Biochemist: The target is small ribosomal subunit protein uS8 from Candidatus Vogelbacteria: MTSTDPISNMIIALKNAGMVNKPSTTLPSSKLRLAIAELLVRQGYLDGITKKGKGVKRFMELSLAYKNGKPRIVDVRRVSKPSRRIYKGVRDILSIRQGHGLAVYSTPAGLLTGSEARKANVGGELLFTLW

The starting binder is a 125-residue nanobody: EVQLLESGGGLVQPGGSLRLSCAASGRTDSILVMGWFRQAPGKGREFVATIYLYNGRTYYGDSVKGRFTISRDNSKNTAYLQMNSLRAEDTAVYYCAASSIIIPGPLPPEKYEYWGQGTQVTVSS

Here is the predicted structure of the unmutated complex.
Amino acid sequence: MTSTDPISNMIIALKNAGMVNKPSTTLPSSKLRLAIAELLVRQGYLDGITKKGKGVKRFMELSLAYKNGKPRIVDVRRVSKPSRRIYKGVRDILSIRQGHGLAVYSTPAGLLTGSEARKANVGGELLFTLW
Amino acid sequence: EVQLLESGGGLVQPGGSLRLSCAASGRTDSILVMGWFRQAPGKGREFVATIYLYNGRTYYGDSVKGRFTISRDNSKNTAYLQMNSLRAEDTAVYYCAASSIIIPGPLPPEKYEYWGQGTQVTVSS
């Protein structure tokens, strides 16, 4: 039995929901998924998170962000995969200019964008990019 | 349902410090955000601070930046507000609030689902 890739599943779900102009999509809640979702909210790619559910079944509803009727999340790319992890030192952090997309790293300081990781002087695992 | 109980208010001299606590009870596992608001007599409710419970990110109102620190103890479902360098204009009833919603920037008061009863803070010489 191969392990699932919850990061890939999440970012693909966000891309697909935007492609069909859904106002939101619902995913199982987890610490990892909440951390990614919050990062996307603070970077303007999601409009919000609402935690839902009772007992052991916890979900989060992610509100997609749109600009001029078009989704802010256009495409996604999983970079570091369970079968092949991709790590970058602080000197190798991708420098993405404003408006050209987003690279997300897992670092000792948590999930950070490339610019945040450079400010914190940490490297990490390059999880995915999106634009 | 979630219940919030504030404590730690009181009378303090200018330049002094107080630490407010907000204990959450009930269905606290849905809470993502806790925050503090204050209301001085004759004024509207003012945003003070917000903390995200899952990662500890914080936001502060401009009038309290550098003087106040919000923190949390998730094992006790409690948020704290450390208030330093208190001034007369900090006199207000301080309200704890909680929500299951995250949006960009600080959560506005209408998005907070749960509110405490408030605790009085008075800064007077």
């Amino acid at each position: 039995m191969t392990s699932t890739d919850p990061i890939s599943n999440m970012i693909i779900a966000l891309k697909n929901a935007g492609m069909v102009n859904k106002p939101s999509t619902t995913l199982p809640s987890s610490k990892l998924r909440l951390a990614i979702a919050e990062l996307l909210v603070r970077q303007g790619y999601l409009d919000g998170i609402t935690k839902k559910g009772k007992g052991v079944k916890r979900f989060m509803e992610l509100s997609l962000a749109y600009k001029n009727g078009k989704p802010r999340i256009v495409d996604v790319r999983r970079v570091s995969k369970p079968s092949r992890r991709i790590y970058k030192g602080v000197r190798d952090i991708l420098s993405i200019r404003q408006g050209h997309g987003l690279a997300v790293y897992s670092t000792p300081a948590g999930l950070l964008t490339g610019s945040e990781a450079r400010k914190a002087n940490v490297g990490g695992e390059l999880l995915f990019t999106l634009w | 349902e979630v219940q919030l109980l504030e404590s730690g208010g009181g009378l303090v001299q200018p330049g002094g410090s107080l630490r407010l606590s907000c204990a959450a009870s009930g269905r606290t596992d849905s809470i993502l955000v806790m925050g503090w608001f204050r209301q001085a007599p004759g004024k509207g409710r003012e945003f003070v601070a917000t903390i995200y419970l899952y990662n500890g990110r914080t936001y502060y109102g401009d009038s309290v930046k550098g003087r106040f620190t919000i923190s949390r103890d998730n094992s006790k479902n409690t948020a704290y507000l450390q208030m330093n360098s208190l001034r007369a204009e900090d006199t207000a009833v301080y309200y704890c609030a909680a929500s299951s919603i995250i949006i960009p920037g600080p959560l506005p008061p209408e998005k907070y689902e749960y509110w405490g009863q408030g605790t009085q803070v008075t800064v007077s010489s």

How does it sit on the target?

Structural biologist: All the structures and binding outcomes we discuss are computed, not measured. Numbering runs sequentially along each chain, without an antibody scheme.

The binder's CDR3 loop lies along a target strand, with Ser100 and Ile102 making backbone hydrogen bonds to the target's Lys51 and Ile49. In CDR2, Tyr52, Tyr54 and Arg57 face a target helix carrying Leu34, Glu38 and Arg42. In CDR1, Asp29 forms a salt bridge with target Arg58, and Leu32 rests against target Leu34 and Lys51.

Biochemist: Call the best design at each point the parent sequence. Does S100N make a stronger binder, a weaker one, or no difference?

Structural biologist: A stronger binder, by prediction. Asn100 keeps serine's backbone pairing with target Lys51 and adds a side-chain hydrogen bond to that residue's backbone. The longer amide probably reaches where the hydroxyl cannot. Binder Tyr54 also shifts from target Glu38 toward Lys31. S100N joins the parent sequence.

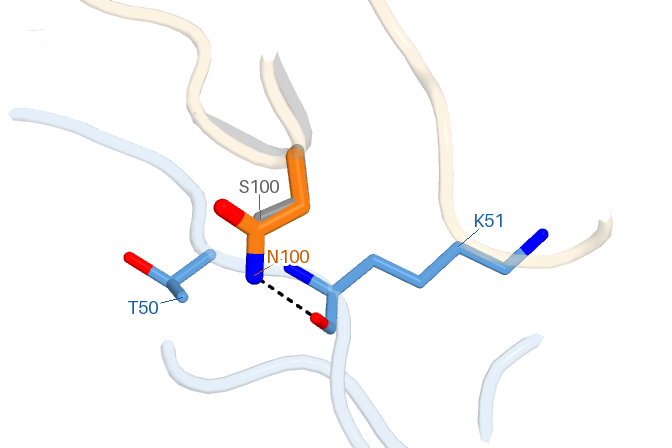
S100N beside target Thr50 and Lys51, with the old side chain gray, the new one orange and target residues blue. Dashes in these pictures mark polar contacts in a single prediction; the discussion ignores those that don't recur across predictions.

Biochemist: How would binding shift with Y52K and I101L together?

Structural biologist: It is predicted to weaken. Tyr52's packing against target Glu38 gives way to a salt bridge from Lys52. In CDR3, Ile101 rests on target Thr50, whereas Leu101 only grazes Ile49 and Thr50. Either loss of packing could outweigh the new charge pair, and neither substitution is kept.

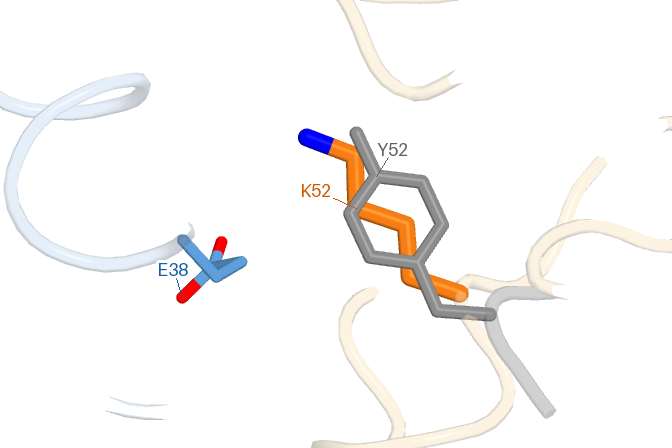
Y52K beside target Glu38.

Biochemist: Would the N100D mutant bind better or worse than the parent sequence?

Structural biologist: Far worse in the prediction, with no reliable pose to inspect. Aspartate resembles asparagine in size, but its charged side chain cannot donate a hydrogen bond. It may be poorly tolerated beside the backbone of target Lys51, where Asn100 bonds. Asparagine stays.

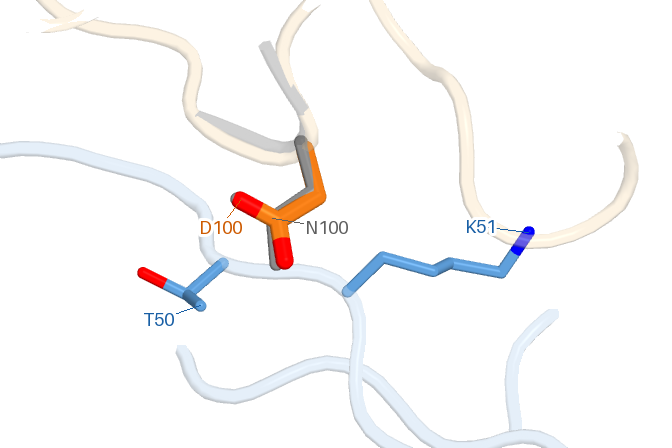
N100D with target Thr50 and Lys51.

Biochemist: How do you rate I101T?

Structural biologist: Neutral, as modelled. Isoleucine's packing on target Thr50 becomes a hydrogen bond from threonine, while binder Tyr54 loses its hold on target Lys31. It looks like an even trade, and the parent sequence stands.

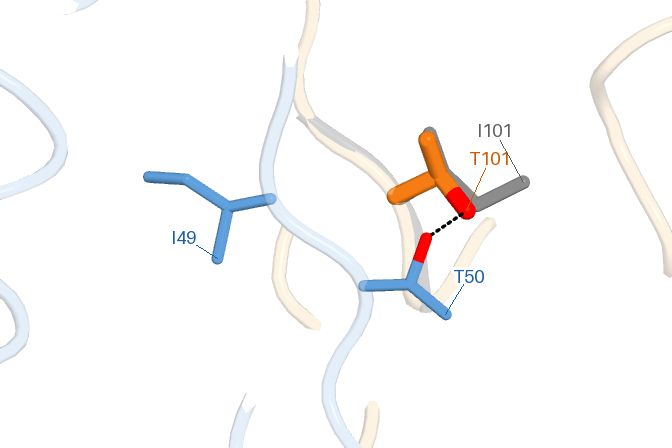
I101T beside target Ile49 and Thr50.

Biochemist: In which direction does I103V move binding, if any?

Structural biologist: No change is predicted. Both side chains at this CDR3 position merely brush target Val41, Asp47 and Gly48, so removing a methyl group presumably costs little. Ile103 stays.

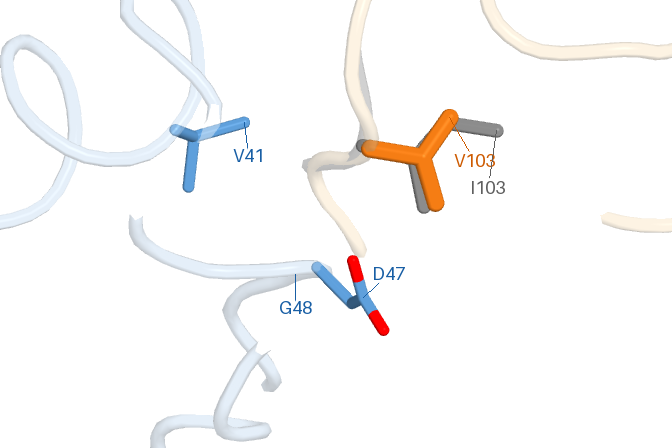
I103V near target Val41, Asp47 and Gly48.

Biochemist: Hypothetically, would I102L make binding worse or better?

Structural biologist: Neither, by prediction. Leucine preserves the backbone bond and packing with target Ile49 and also reaches Val41. Elsewhere, binder Tyr52 loses contact with target Glu38, and Tyr54 moves from target Lys31 to Glu38. These changes may cancel, and the substitution is not adopted.

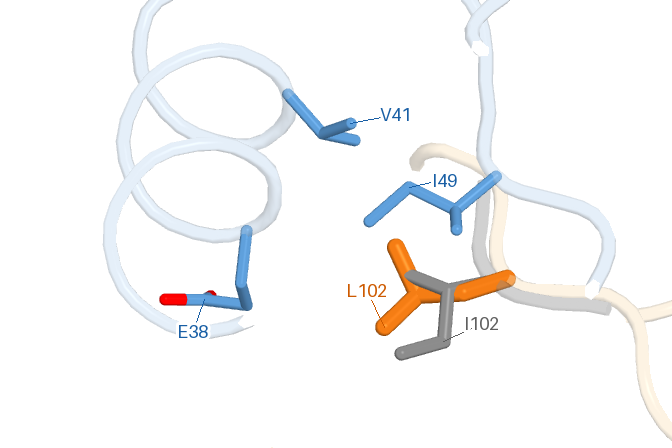
I102L with target Glu38, Val41 and Ile49.

Biochemist: Where does Y52K alone belong: stronger, weaker or unchanged?

Structural biologist: Among the predicted weaker binders. Here lysine hardly reaches target Glu38, which tyrosine lies against, and binder Tyr54 again leaves target Lys31 for Glu38. Both Lys52 mutants fare worse, with or without a salt bridge, suggesting that the ring's packing matters more than an opposite charge. Tyr52 stays.

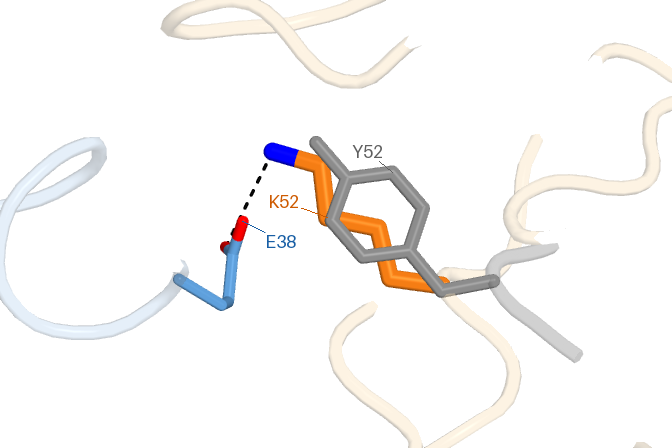
The single substitution Y52K beside target Glu38.

Biochemist: What happens to binding if the binder takes on Y54V?

Structural biologist: It is predicted to strengthen greatly. Tyr54 lies against Lys31, Leu34 and Ala35 of the target and hydrogen bonds to the Lys31 backbone. Valine retains only the Leu34 and Ala35 contacts, so the contacts alone don't explain the gain. My inference is that a compact hydrophobic side chain fits this nonpolar patch of helix more comfortably. Y54V joins S100N in the parent sequence.

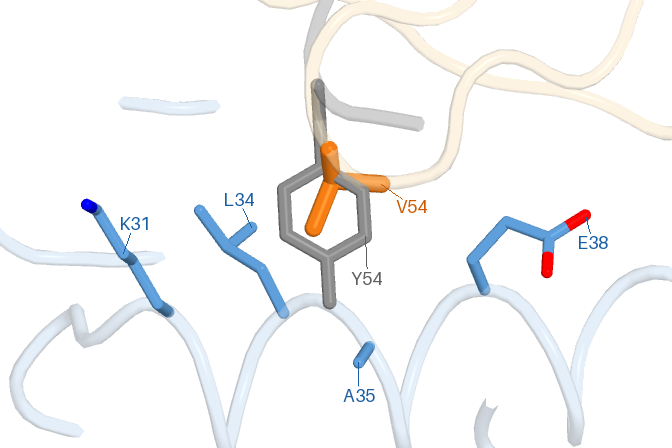
Y54V with target Lys31, Leu34, Ala35 and Glu38.

Biochemist: Would a mutant with Y52W and I102R bind better or worse than that parent sequence?

Structural biologist: Much worse, computationally, and without a dependable pose. Tryptophan adds bulk where Tyr52 meets target Glu38, and arginine brings charge where Ile102 meets the hydrophobic target Ile49. Either could be disruptive, and both are dropped.

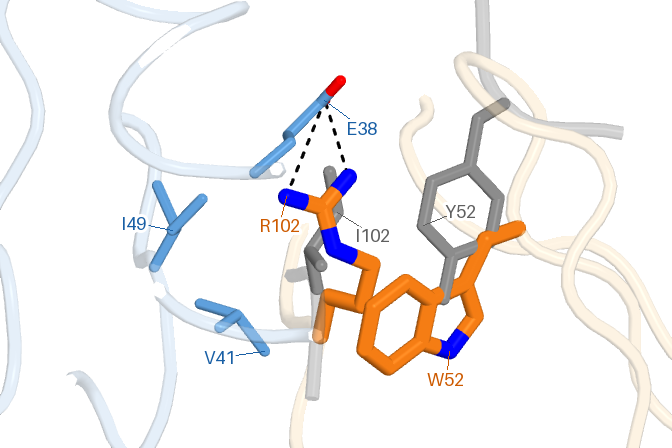
I102R and Y52W with target Glu38, Val41 and Ile49.

Biochemist: What is your rating for S30G?

Structural biologist: Most likely neutral, the prediction says. Ser30 in CDR1 only skims target Lys51, and glycine skims Lys51 and Arg58. There seems to be little interaction to lose. The parent sequence is unchanged.

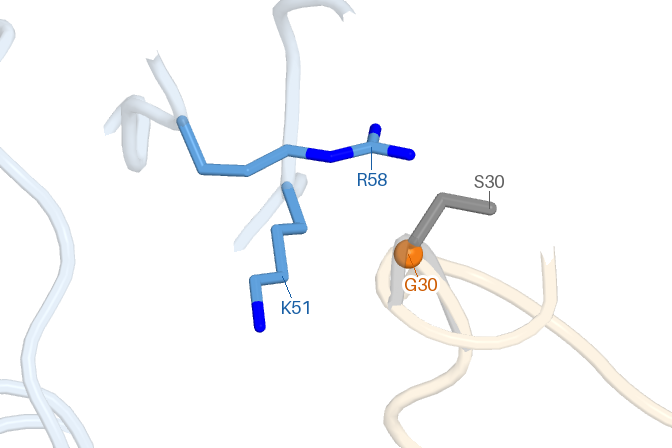
S30G near target Lys51 and Arg58.

Biochemist: Which way, if either, does binding go with P104Y?

Structural biologist: Downward, as modelled. Pro104 in CDR3 sits against target Val41, while tyrosine leans on Arg42 instead. Losing that hydrophobic contact, or proline's restraint on the loop, could account for it. Proline stays.

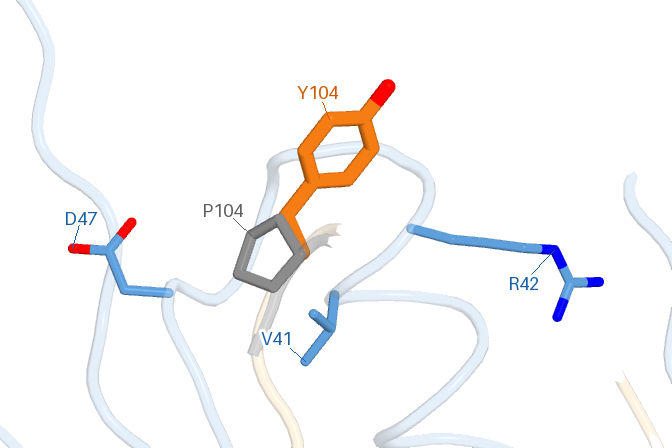
P104Y with target Val41, Arg42 and Asp47.

Biochemist: Suppose the binder carries L32V. Worse or better?

Structural biologist: Neither is expected. Leucine spans target Leu34 and Lys51, and the shorter valine keeps only Lys51. Binder Ile102 replaces Tyr52 against target Glu38, and binder Arg27 no longer sits near the similarly charged target Arg58. Less repulsion may offset the lost packing. Leu32 is retained.

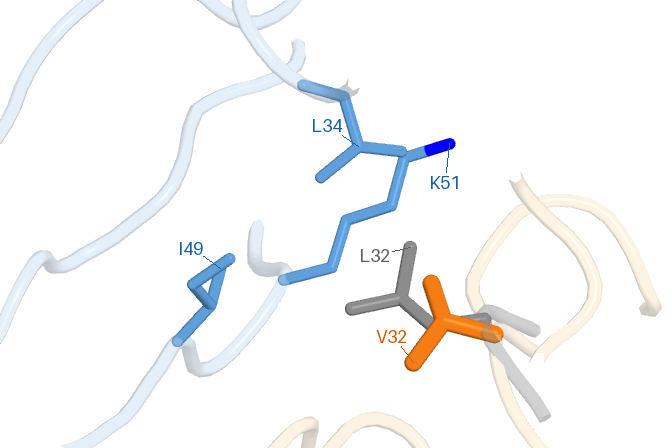
L32V with target Leu34, Ile49 and Lys51.

Biochemist: How would you class N100S with I102L: stronger, weaker or no change?

Structural biologist: Weaker, by prediction. Serine keeps the backbone pairing with target Lys51 but gives up asparagine's side-chain bond. Leu102 keeps the interactions with target Ile49 and adds packing on Glu38 and Val41. Losing the asparagine bond is a plausible cause, given the S100N result, though leucine may contribute. Neither is kept.

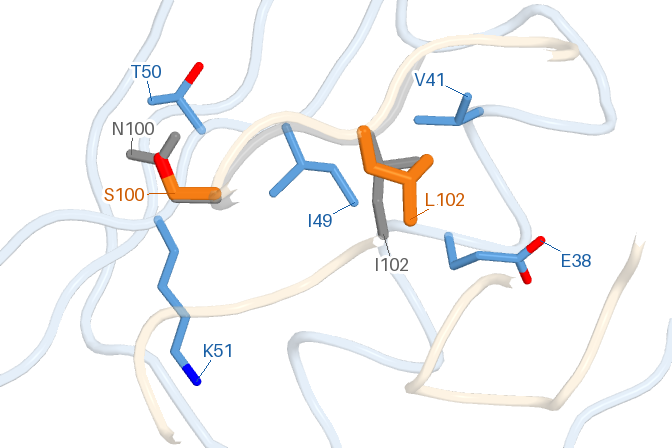
I102L and N100S with target Glu38, Val41, Ile49, Thr50 and Lys51.

Biochemist: How would binding respond to L32F plus I102P?

Structural biologist: It is predicted to weaken sharply, and no trustworthy pose emerges. Proline lacks a backbone amide hydrogen, so it could break the pairing that Ile102 makes with target Ile49. Phenylalanine might also crowd Leu32's place against target Leu34 and Lys51. Their effects can't be separated, and the parent sequence stands.

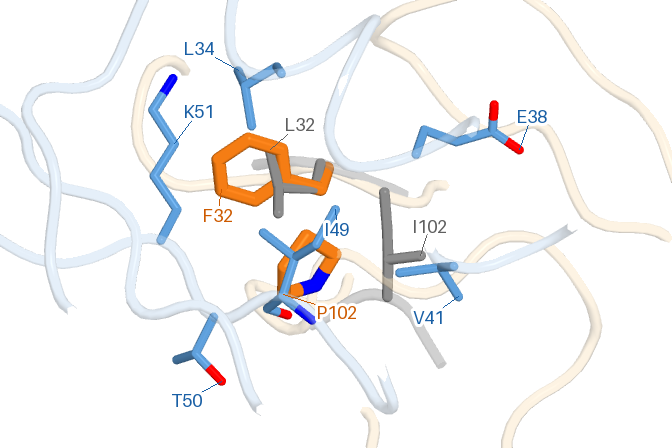
I102P and L32F laid onto the earlier design's pose, with target Leu34, Glu38, Val41, Ile49, Thr50 and Lys51.

Biochemist: Does the mutant with S30N and I31L bind better or worse than the parent sequence?

Structural biologist: Better, according to the prediction. Where Ser30 scarcely meets target Lys51, Asn30 settles against Lys51 and Lys52 and hydrogen bonds to the backbone of Gly53, in the loop after the strand. Neither Ile31 nor Leu31 makes lasting contact with the target. Asn30 offers the visible explanation, but Leu31 could help by shaping CDR1. Both enter the parent sequence.

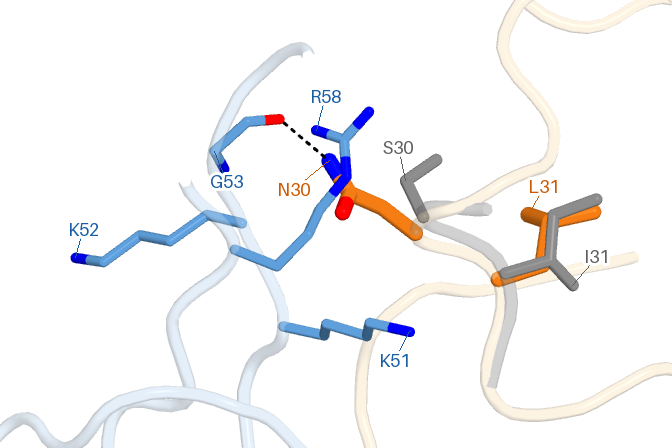
S30N and I31L with target Lys51, Lys52, Gly53 and Arg58.

Biochemist: How does I102L rate on this background?

Structural biologist: Harmful, as computed. Both isoleucine and leucine now contact target Val41 and Ile49 and keep the backbone bond. Binder Val54 trades target Ala35 for Glu38, and binder Ile101 gains packing on target Thr50. These contacts don't clearly explain why a previously neutral substitution now hurts. Ile102 stays.

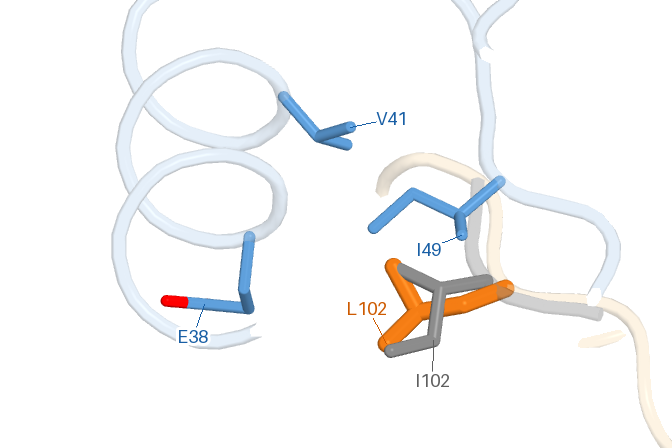
I102L beside target Glu38, Val41 and Ile49.

Biochemist: Does T58A move binding up or down?

Structural biologist: In neither direction, by prediction. This CDR2 position has no persistent target contact as threonine or alanine, which fits the result. Thr58 stays.

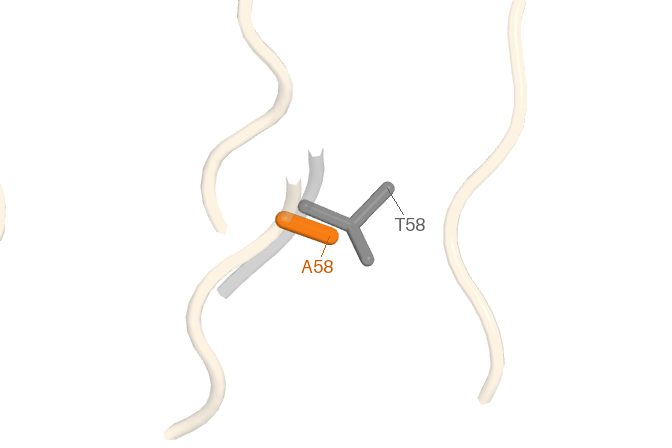
T58A, with no target residue close enough to be drawn.

Biochemist: Which design comes out best overall?

Structural biologist: The one carrying S30N, I31L, Y54V and S100N, which has a confidently modelled interface and is predicted to bind far better than the start: EVQLLESGGGLVQPGGSLRLSCAASGRTDNLLVMGWFRQAPGKGREFVATIYLVNGRTYYGDSVKGRFTISRDNSKNTAYLQMNSLRAEDTAVYYCAASNIIIPGPLPPEKYEYWGQGTQVTVSS

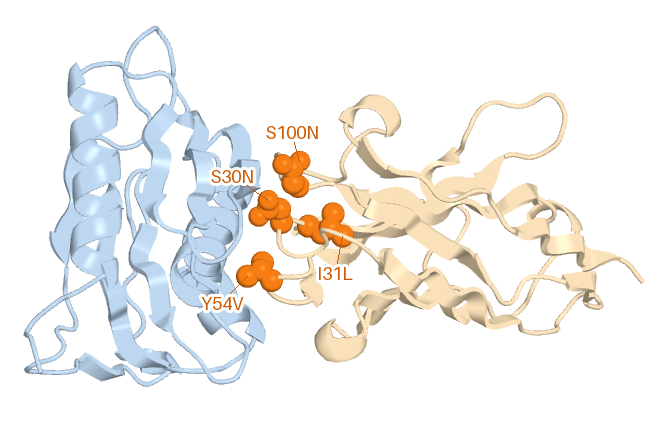
The whole final complex, with the target pale blue, the binder pale orange and the side chains that differ from the start as orange spheres.

Biochemist: So what does this target want from a binder?

Structural biologist: Along the target strand, the predictions favor backbone pairing from binder positions 100 and 102, with asparagine at 100 also bonding to the Lys51 backbone and isoleucine at 102 covering Val41 and Ile49. Binder Asn30, accompanied by Leu31, extends the contact to target Gly53.

Against the target helix, they favor a small hydrophobic valine at binder position 54, tyrosine at 52 and proline at 104. Binder Asp29 and Arg57 form salt bridges with target Arg58 and Glu38, though no mutant tests their worth. Binder positions 32, 58, 101 and 103 tolerate the modest single substitutions tried.

The predictions disfavor aspartate at 100, lysine at 52 and tyrosine at 104. At 102, leucine is neutral at best, while arginine and proline each appear in a much poorer double mutant. Overall, they favor compact packing on the helix and hydrogen bonds to the target's exposed backbone.